# Nanobody swaps on a VOC family protein

The surface this nanobody covers takes in a helix, parts of several strands and the neighbouring loops, mixing nonpolar side chains with charged and polar ones. It belongs to a VOC family protein from Halobacteria.

Target: MDLELSTIDHIGAPTWDAATAATFFERLGVPIVHEETVTEFNIHAVFLDFDGVFLEFLEPTGEGPAKTFLERHGPGFQHLAYRVPDIDAAMAALGGEGVRFQTEDPVTGVGDSRVVFVEEADTAGFQTELVERTAPVGGKE

Starting nanobody: QVQLVESGGGLVQAEGSLRLSCLVSGDSSFYWYIGWYRQAPGKQREFVARIELFFGDEYADSVRGRFTISKDNSKKTLYLQMGSLQPEDTAVYYCRLVTPGDYWGQGTQVTVSS

Predicted complex (target, then binder):
């Protein structure tokens, strides 16, 4: 379990059909390691394991940010998530340097993680997520 | 549950300015978007401005450049700074917060006299 390293956790990619998108990568030998419906975002997330870096397909289950992205842009890569060992400490340090976040506090993400998104103006328009995990995605399910 | 309470409306002369506030109470740390809508007498409620998760600020064309939306997370307050006000901006202004639920405030009246 490598929760102490700061590394890329996942790339998030909204899609209308996560099952079909995921099946393509399964044929390449990339395993699906986790699936979860996250009602807070109205998505069904499918995680594929690229040797410890995940591709997260986000299929909307209703109105919400994933559906909005798809309607405006079509399927595509929407955010990159950086894994941090202590999200509160990371937010405090970055906040002290003037970095802002899209929510005041972390919110619950896939696998009971804690996540926060950086204000996109502070990253030149890229969506950047910080994620703190207490267990690996798709651990002993 | 989320509750929204608007304030700051009133009577103002054309070319004047007002700042509306929307106090958000309850579980408000997360939302897909939060914003302002308005309804003039006899007209449908229309979008004014919103802050969207992932997409930043959006403005209706009719207010772009004159109105500024902002928030102060520590005060749980959404703002609308309205400048260069015109009589056609007269309306009841509503705060709206959308998460899996869809929440509206009671509205605050803005009246712009010629």
């Amino acid at each position: 379990m490598d929760l102490e390293l700061s590394t890329i956790d996942h790339i998030g990619a909204p899609t209308w059909d996560a099952a079909t998108a995921a099946t393509f990568f399964e044929r390449l030998g990339v395993p699906i390691v986790h699936e979860e419906t996250v009602t807070e975002f109205n998505i069904h997330a499918v995680f594929l394991d690229f040797d410890g870096v995940f591709l997260e397909f986000l299929e909307p289950t209703g109105e919400g940010p994933a559906k909005t992205f798809l309607e405006r842009h079509g399927p595509g890569f929407q955010h990159l998530a950086y894994r941090v060992p202590d999200i509160d400490a990371a937010m405090a340090a970055l906040g002290g340097e003037g970095v802002r976040f899209q929510t005041e506090d972390p919110v619950t993400g896939v696998g009971d993680s804690r996540v926060v998104f950086v204000e996109e103006a502070d990253t030149a328009g890229f969506q950047t997520e910080l994620v703190e995990r207490t267990a690996p995605v798709g651990g002993k399910e | 549950q989320v509750q929204l309470v608007e304030s700051g409306g009133g009577l103002v002369q054309a070319e004047g300015s007002l700042r509306l506030s929307c106090l958000v109470s309850g579980d408000s740390s997360f939302y897909w978007y939060i914003g302002w809508y308005r309804q003039a007498p006899g007209k449908q409620r229309e979008f004014v401005a919103r802050i969207e998760l992932f997409f930043g600020d959006e403005y209706a064309d009719s207010v772009r450049g004159r109105f500024t939306i902002s928030k102060d997370n520590s005060k749980k307050t959404l703002y609308l700074q309205m400048g260069s006000l015109q009589p056609e901006d007269t309306a009841v202004y509503y705060c709206r917060l959308v998460t899996p639920g869809d929440y509206w405030g009671q509205g605050t009246q803005v009246t712009v006299s010629s």

All structures and outcomes here are computed, and none has been confirmed by experiment. Each mutant is compared with the parent sequence, meaning the best design so far. Swaps are always in the nanobody, and numbering runs sequentially along each chain, without an antibody scheme.

## F30H and F54I

In CDR1, Phe30 rests against the target's Glu40, Phe41, Thr103 and Val107. In CDR2, Phe54 meets target Pro65, Phe117 and Gln127, and its backbone hydrogen-bonds to Gln102 and Gln127. True or false: this mutant is predicted to bind less tightly than the parent.

Prediction: True. No reliable binding arrangement emerges, so there are no new contacts to explain the loss.

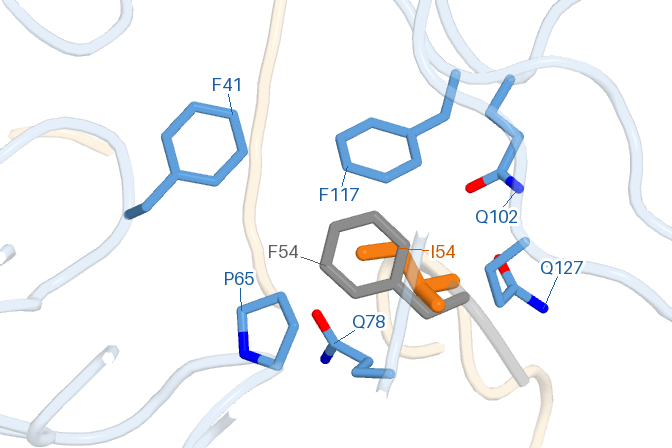
F54I near target Pro65, Phe117 and Gln127, with the old side chain gray, the new one orange and target residues blue. The close-ups each come from a single predicted structure, whose polar contacts are dashed; the discussion ignores those that don't recur across predictions.

## F30G and W32N

Phe30 loses its side chain. Trp32 hydrogen-bonds to the target's Glu40 backbone and covers Phe41, Asn42 and Glu63 through Pro65. Hypothetically, would these swaps make binding worse or better?

Prediction: Worse. The complex is uncertain, but removing two large rings probably costs nonpolar contact.

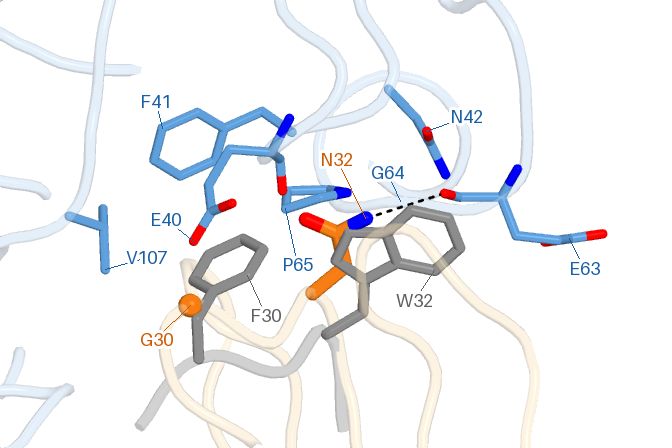
W32N and F30G near target Glu40, Phe41, Pro65 and Val107.

## F30Y and F54Y

The rings beside target Phe41 and Phe117 each gain a hydroxyl. Claim: this mutant is the better predicted binder. Agree or disagree?

Prediction: Disagree; it binds worse. With no dependable placement, a poor fit for either hydroxyl is only a guess.

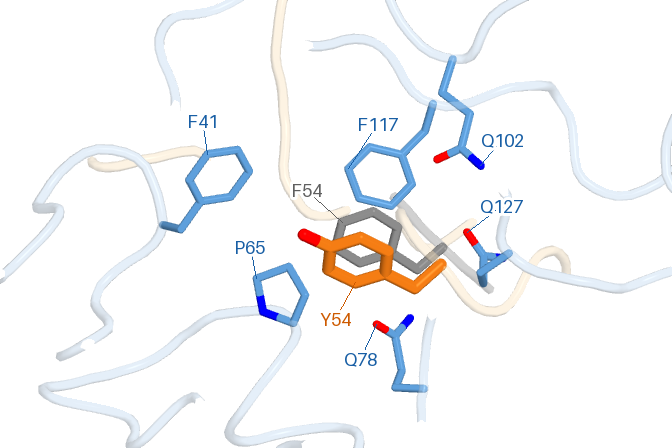
F54Y near target Pro65, Gln78, Phe117 and Gln127.

## W32Y and F55W

The ring at 32, over target Phe41 and Pro65, shrinks. Phe55, lying on the target helix at Thr68 and Phe69, grows. Would this mutant be expected to outcompete the parent?

Prediction: No, it would plausibly lose. The modelled complex is too uncertain to show why.

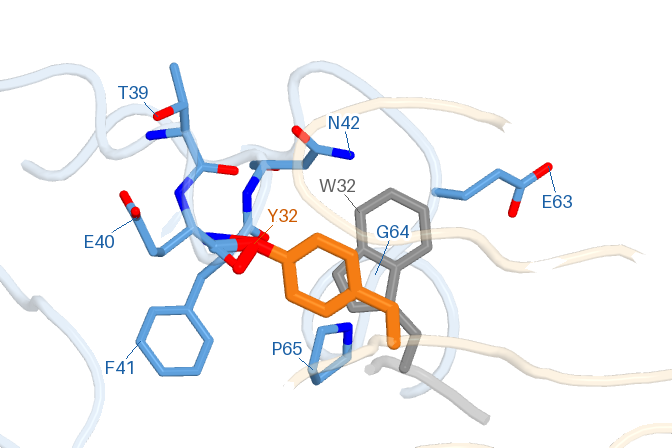
W32Y near target Glu40, Phe41, Asn42 and Pro65.

## E52G and G56S

In CDR2, Glu52 forms a salt bridge with target Arg72, while Gly56 only grazes target Glu120. How do these swaps change predicted affinity?

Prediction: They probably lower it. No trustworthy arrangement appears. Removing the carboxylate or altering the loop's flexibility could be responsible.

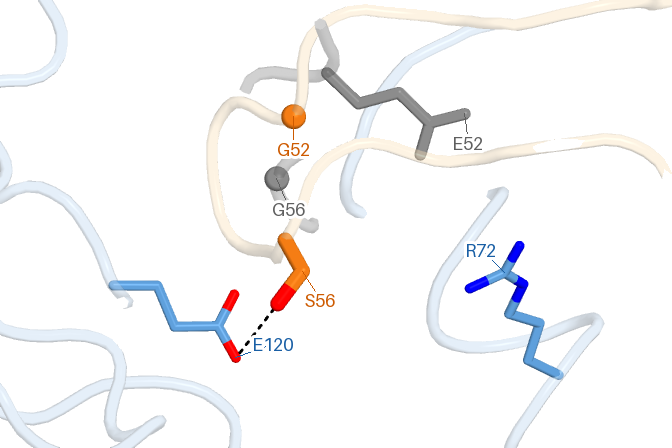
G56S and E52G with target Arg72 and Glu120.

## W32L and F54L

Leucines replace the rings lying over target Phe41 and Phe117. True or false: this mutant is predicted to bind less tightly than the parent.

Prediction: False; it binds more tightly and becomes the parent sequence. Leu32 gives up the Glu40 hydrogen bond but keeps target Phe41, Asn42, Gly64 and Pro65. Leu54 retains the old contacts and adds Gln78. Nanobody Glu52 trades its salt bridge for a hydrogen bond to target Thr68, and Tyr33 reaches target Glu63. Smaller nonpolar groups may let the loops settle better, though the unsuccessful Ile54 mutant suggests shape matters too.

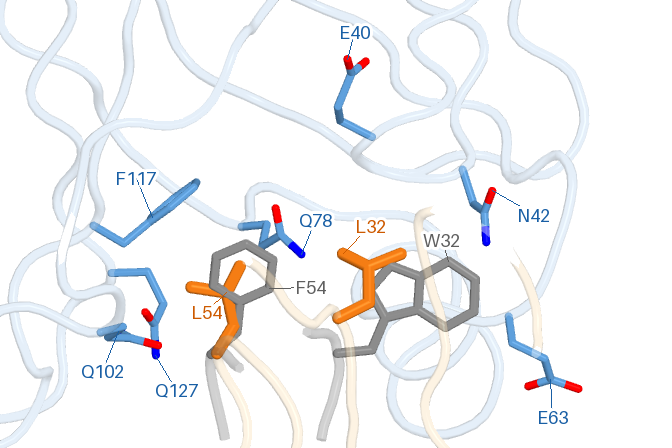
F54L and W32L near target Asn42, Gln78, Phe117 and Gln127.

## Y33F and F55I

Tyr33 rests on target Glu63, and Phe55 now spans target Pro65, Thr68, Phe69 and Arg72. Hypothetically, would these swaps make binding worse or better?

Prediction: Better, and both are carried forward. Phe33 only brushes Glu63. Ile55 leaves Arg72 but holds the other three residues, while nanobody Leu53 gains target Phe117. A compact side chain may suit the helix, although either swap could supply the gain.

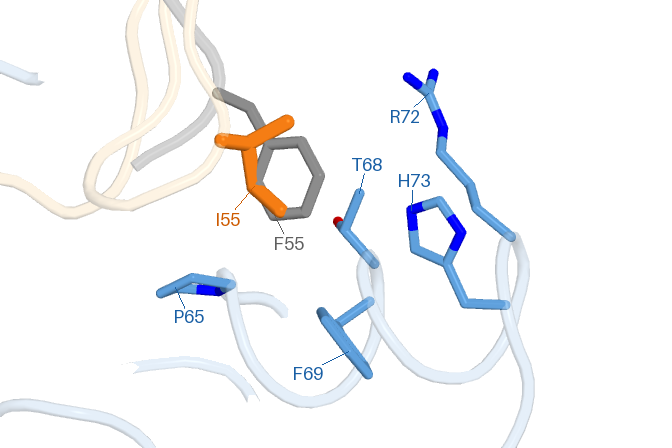
F55I against target Pro65, Thr68, Phe69 and Arg72.

## F33V and I55Y

Phe33, at the edge of target Glu63, shrinks, and Ile55 on the target helix becomes aromatic again. Claim: this mutant is the better predicted binder. Agree or disagree?

Prediction: Disagree; it binds far worse. Val33 has no consistent target contact, though nanobody Val98 meets Glu63. Tyr55 reaches Arg72, and Leu53 loses Phe117. That echoes the Phe55 arrangement, suggesting that a ring here hinders neighbouring packing.

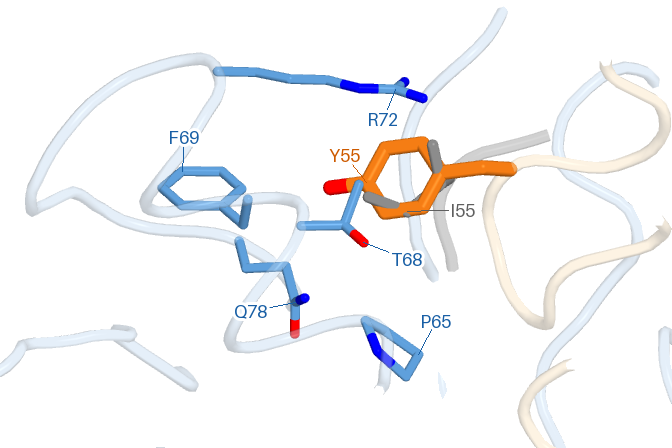
I55Y against target Pro65, Thr68, Phe69 and Arg72.

## F33K and G56N

Phe33 and Gly56 make only glancing contact with target Glu63 and Glu120, respectively. Would this mutant be expected to outcompete the parent?

Prediction: No, it would plausibly lose by a wide margin. Lys33 forms a salt bridge with Glu63 and a hydrogen bond to Thr68, and Asn56 bonds to Gln127. The framework gains contacts too. However, Leu54 loses its backbone bond to Gln127, Phe30 leaves Thr103, and Leu32 leaves Asn42. The new polar links may come at the expense of the existing fit.

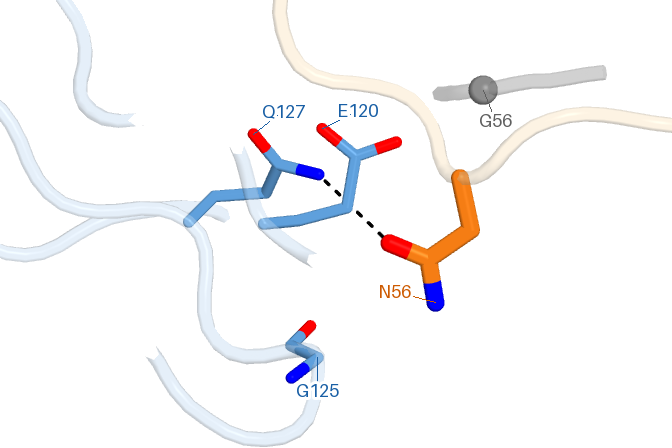
G56N near target Glu120, Gly125 and Gln127.

## V98L and P100T

In CDR3, Val98 just skims target Glu63, and Pro100 lies against target Thr39 and Glu40. How do these swaps change predicted affinity?

Prediction: They probably raise it, and the mutant becomes the parent sequence. Leu98 and Phe33 both settle against Glu63, while Thr100 keeps only Glu40. Leucine's longer reach may fill a gap, or replacing proline may relax the loop. The gain comes despite nanobody Asp102 approaching the similarly charged Glu63.

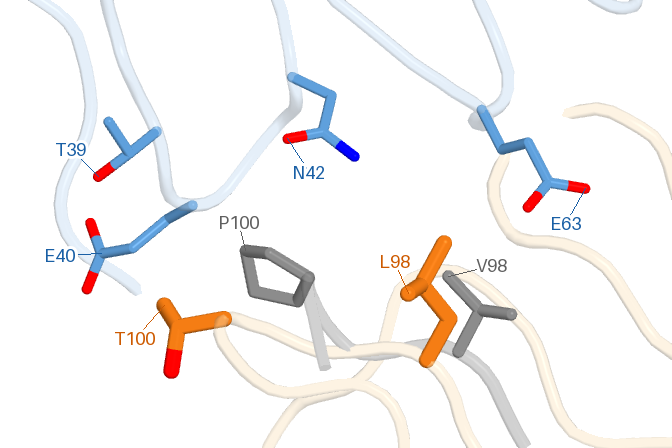
P100T and V98L near target Thr39, Glu40 and Glu63.

## F30G and L32N

Phe30 still covers target Glu40, Phe41, Thr103 and Val107, and Leu32 meets Phe41, Asn42 and Pro65. True or false: this mutant is predicted to bind less tightly than the parent.

Prediction: True. Gly30 hardly reaches Thr103 and Val107. Asn32 stays on Phe41 and Pro65 and hydrogen-bonds to the Glu40 backbone, which apparently cannot make up for the lost nonpolar surface.

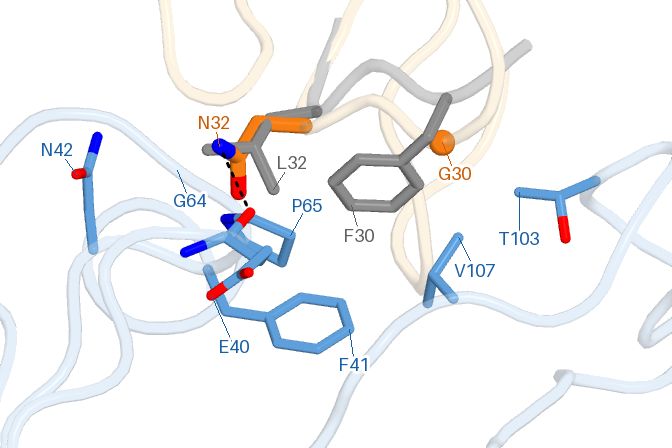
L32N and F30G near target Glu40, Phe41, Pro65 and Val107.

## F30Y and L98Y

Tyrosines replace Phe30, on the target's Phe41 and Val107 patch, and Leu98, on target Glu63. Hypothetically, would these swaps make binding worse or better?

Prediction: Worse. Tyr30 bonds to the Glu40 backbone but leaves Thr103. Tyr98 bonds to Asn42 and stays on Glu63, which loses its contact with nanobody Phe33 and its salt bridge with nanobody Arg96. The larger ring may crowd out those partners.

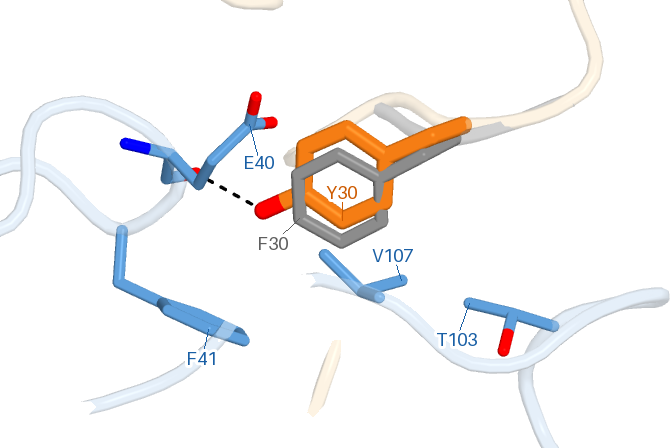
F30Y near target Glu40, Phe41, Thr103 and Val107.

## I55L and E58N

Ile55 touches target Pro65, Thr68 and Phe69, and Glu58 leans on target Arg72. Claim: this mutant is the better predicted binder. Agree or disagree?

Prediction: Disagree; it binds worse. Leu55 no longer reaches Phe69, so isoleucine's branching may fit better. Asn58 hydrogen-bonds to Arg72, but the loss of a negative charge there could also count.

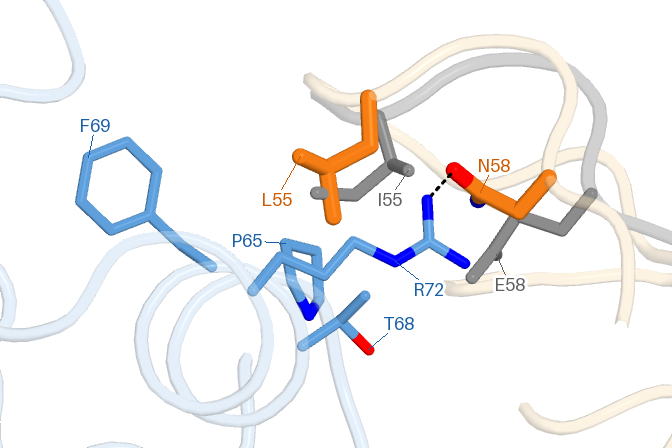
I55L and E58N beside target Pro65, Thr68, Phe69 and Arg72.

## F30G and E58D

Phe30's ring is removed from beside target Phe41, and Glu58, next to target Arg72, is shortened. Would this mutant be expected to outcompete the parent?

Prediction: No, it would plausibly lose. Asp58 makes a salt bridge with Arg72, but Gly30 keeps only faint contact with Thr103 and Val107. The missing ring is the likelier cause, since every Gly30 mutant fares worse.

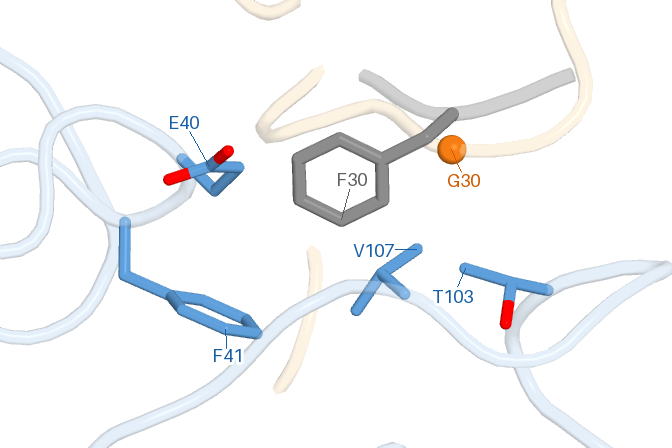
F30G near target Glu40, Phe41, Thr103 and Val107.

## L53H and I55N

Leu53 sits against target Phe41, Gln102 and Phe117, and Ile55 against Pro65, Thr68 and Phe69. How do these swaps change predicted affinity?

Prediction: They probably lower it sharply. His53 bonds to Gln102 and touches Pro65 but leaves Phe41. Asn55 bonds to the Pro65 backbone but leaves Phe69, and Phe30 loses Glu40. Polar groups seem poor substitutes beside the target's aromatic rings.

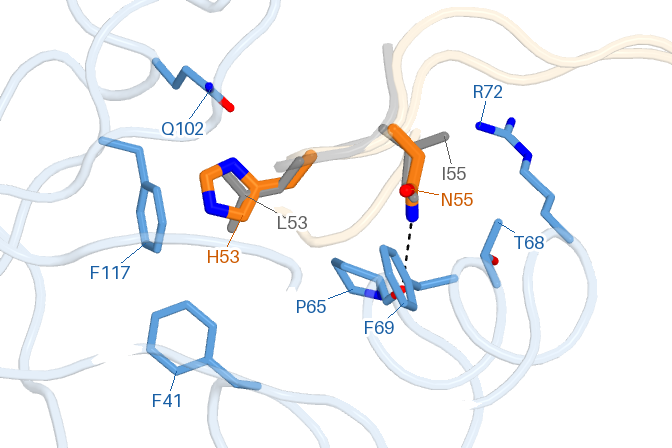
L53H and I55N near target Phe41, Pro65, Phe69, Gln102 and Phe117.

## The resulting design

The best design carries W32L, Y33F, F54L, F55I, V98L and P100T. Its modelled interface is confident, and it is predicted to bind far better than the start.

Final nanobody: QVQLVESGGGLVQAEGSLRLSCLVSGDSSFYLFIGWYRQAPGKQREFVARIELLIGDEYADSVRGRFTISKDNSKKTLYLQMGSLQPEDTAVYYCRLLTTGDYWGQGTQVTVSS

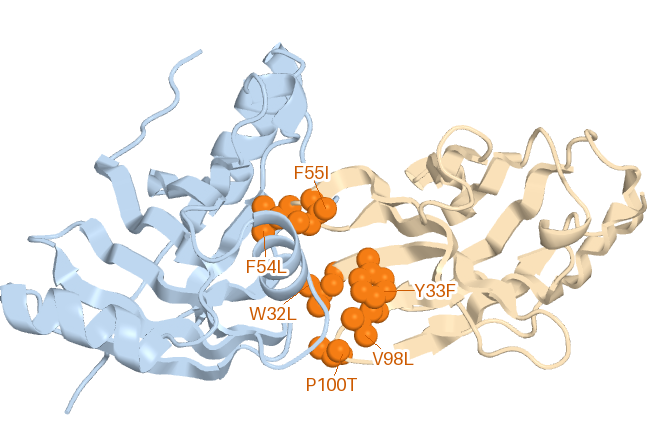
The final complex, with the target pale blue, the nanobody pale orange and side chains that differ from the start as orange spheres.

## What this target wants

Because swaps came in pairs, preferences at single positions remain inferences. The predictions favor a nonpolar centre: Phe30 over target Phe41 and Val107, Leu32 against Phe41 and Pro65, Leu53 and Leu54 against Phe117, and Ile55 reaching Phe69. They also favor preserving the backbone bonds from position 54 to target Gln102 and Gln127.

Around that centre, the preferred design surrounds target Glu63 with Phe33, Leu98 and a salt bridge from Arg96. Nanobody Arg50 and Glu52 hydrogen-bond to target Thr68, Thr100 meets target Glu40, and framework Lys76 pairs with target Glu104.

The predictions argue against replacing Phe30 or Gly56 with the residues tried, restoring large rings at 32, 54 or 55, and trading nonpolar packing for polar links. Several mutants gain hydrogen bonds or salt bridges and are still predicted to bind worse.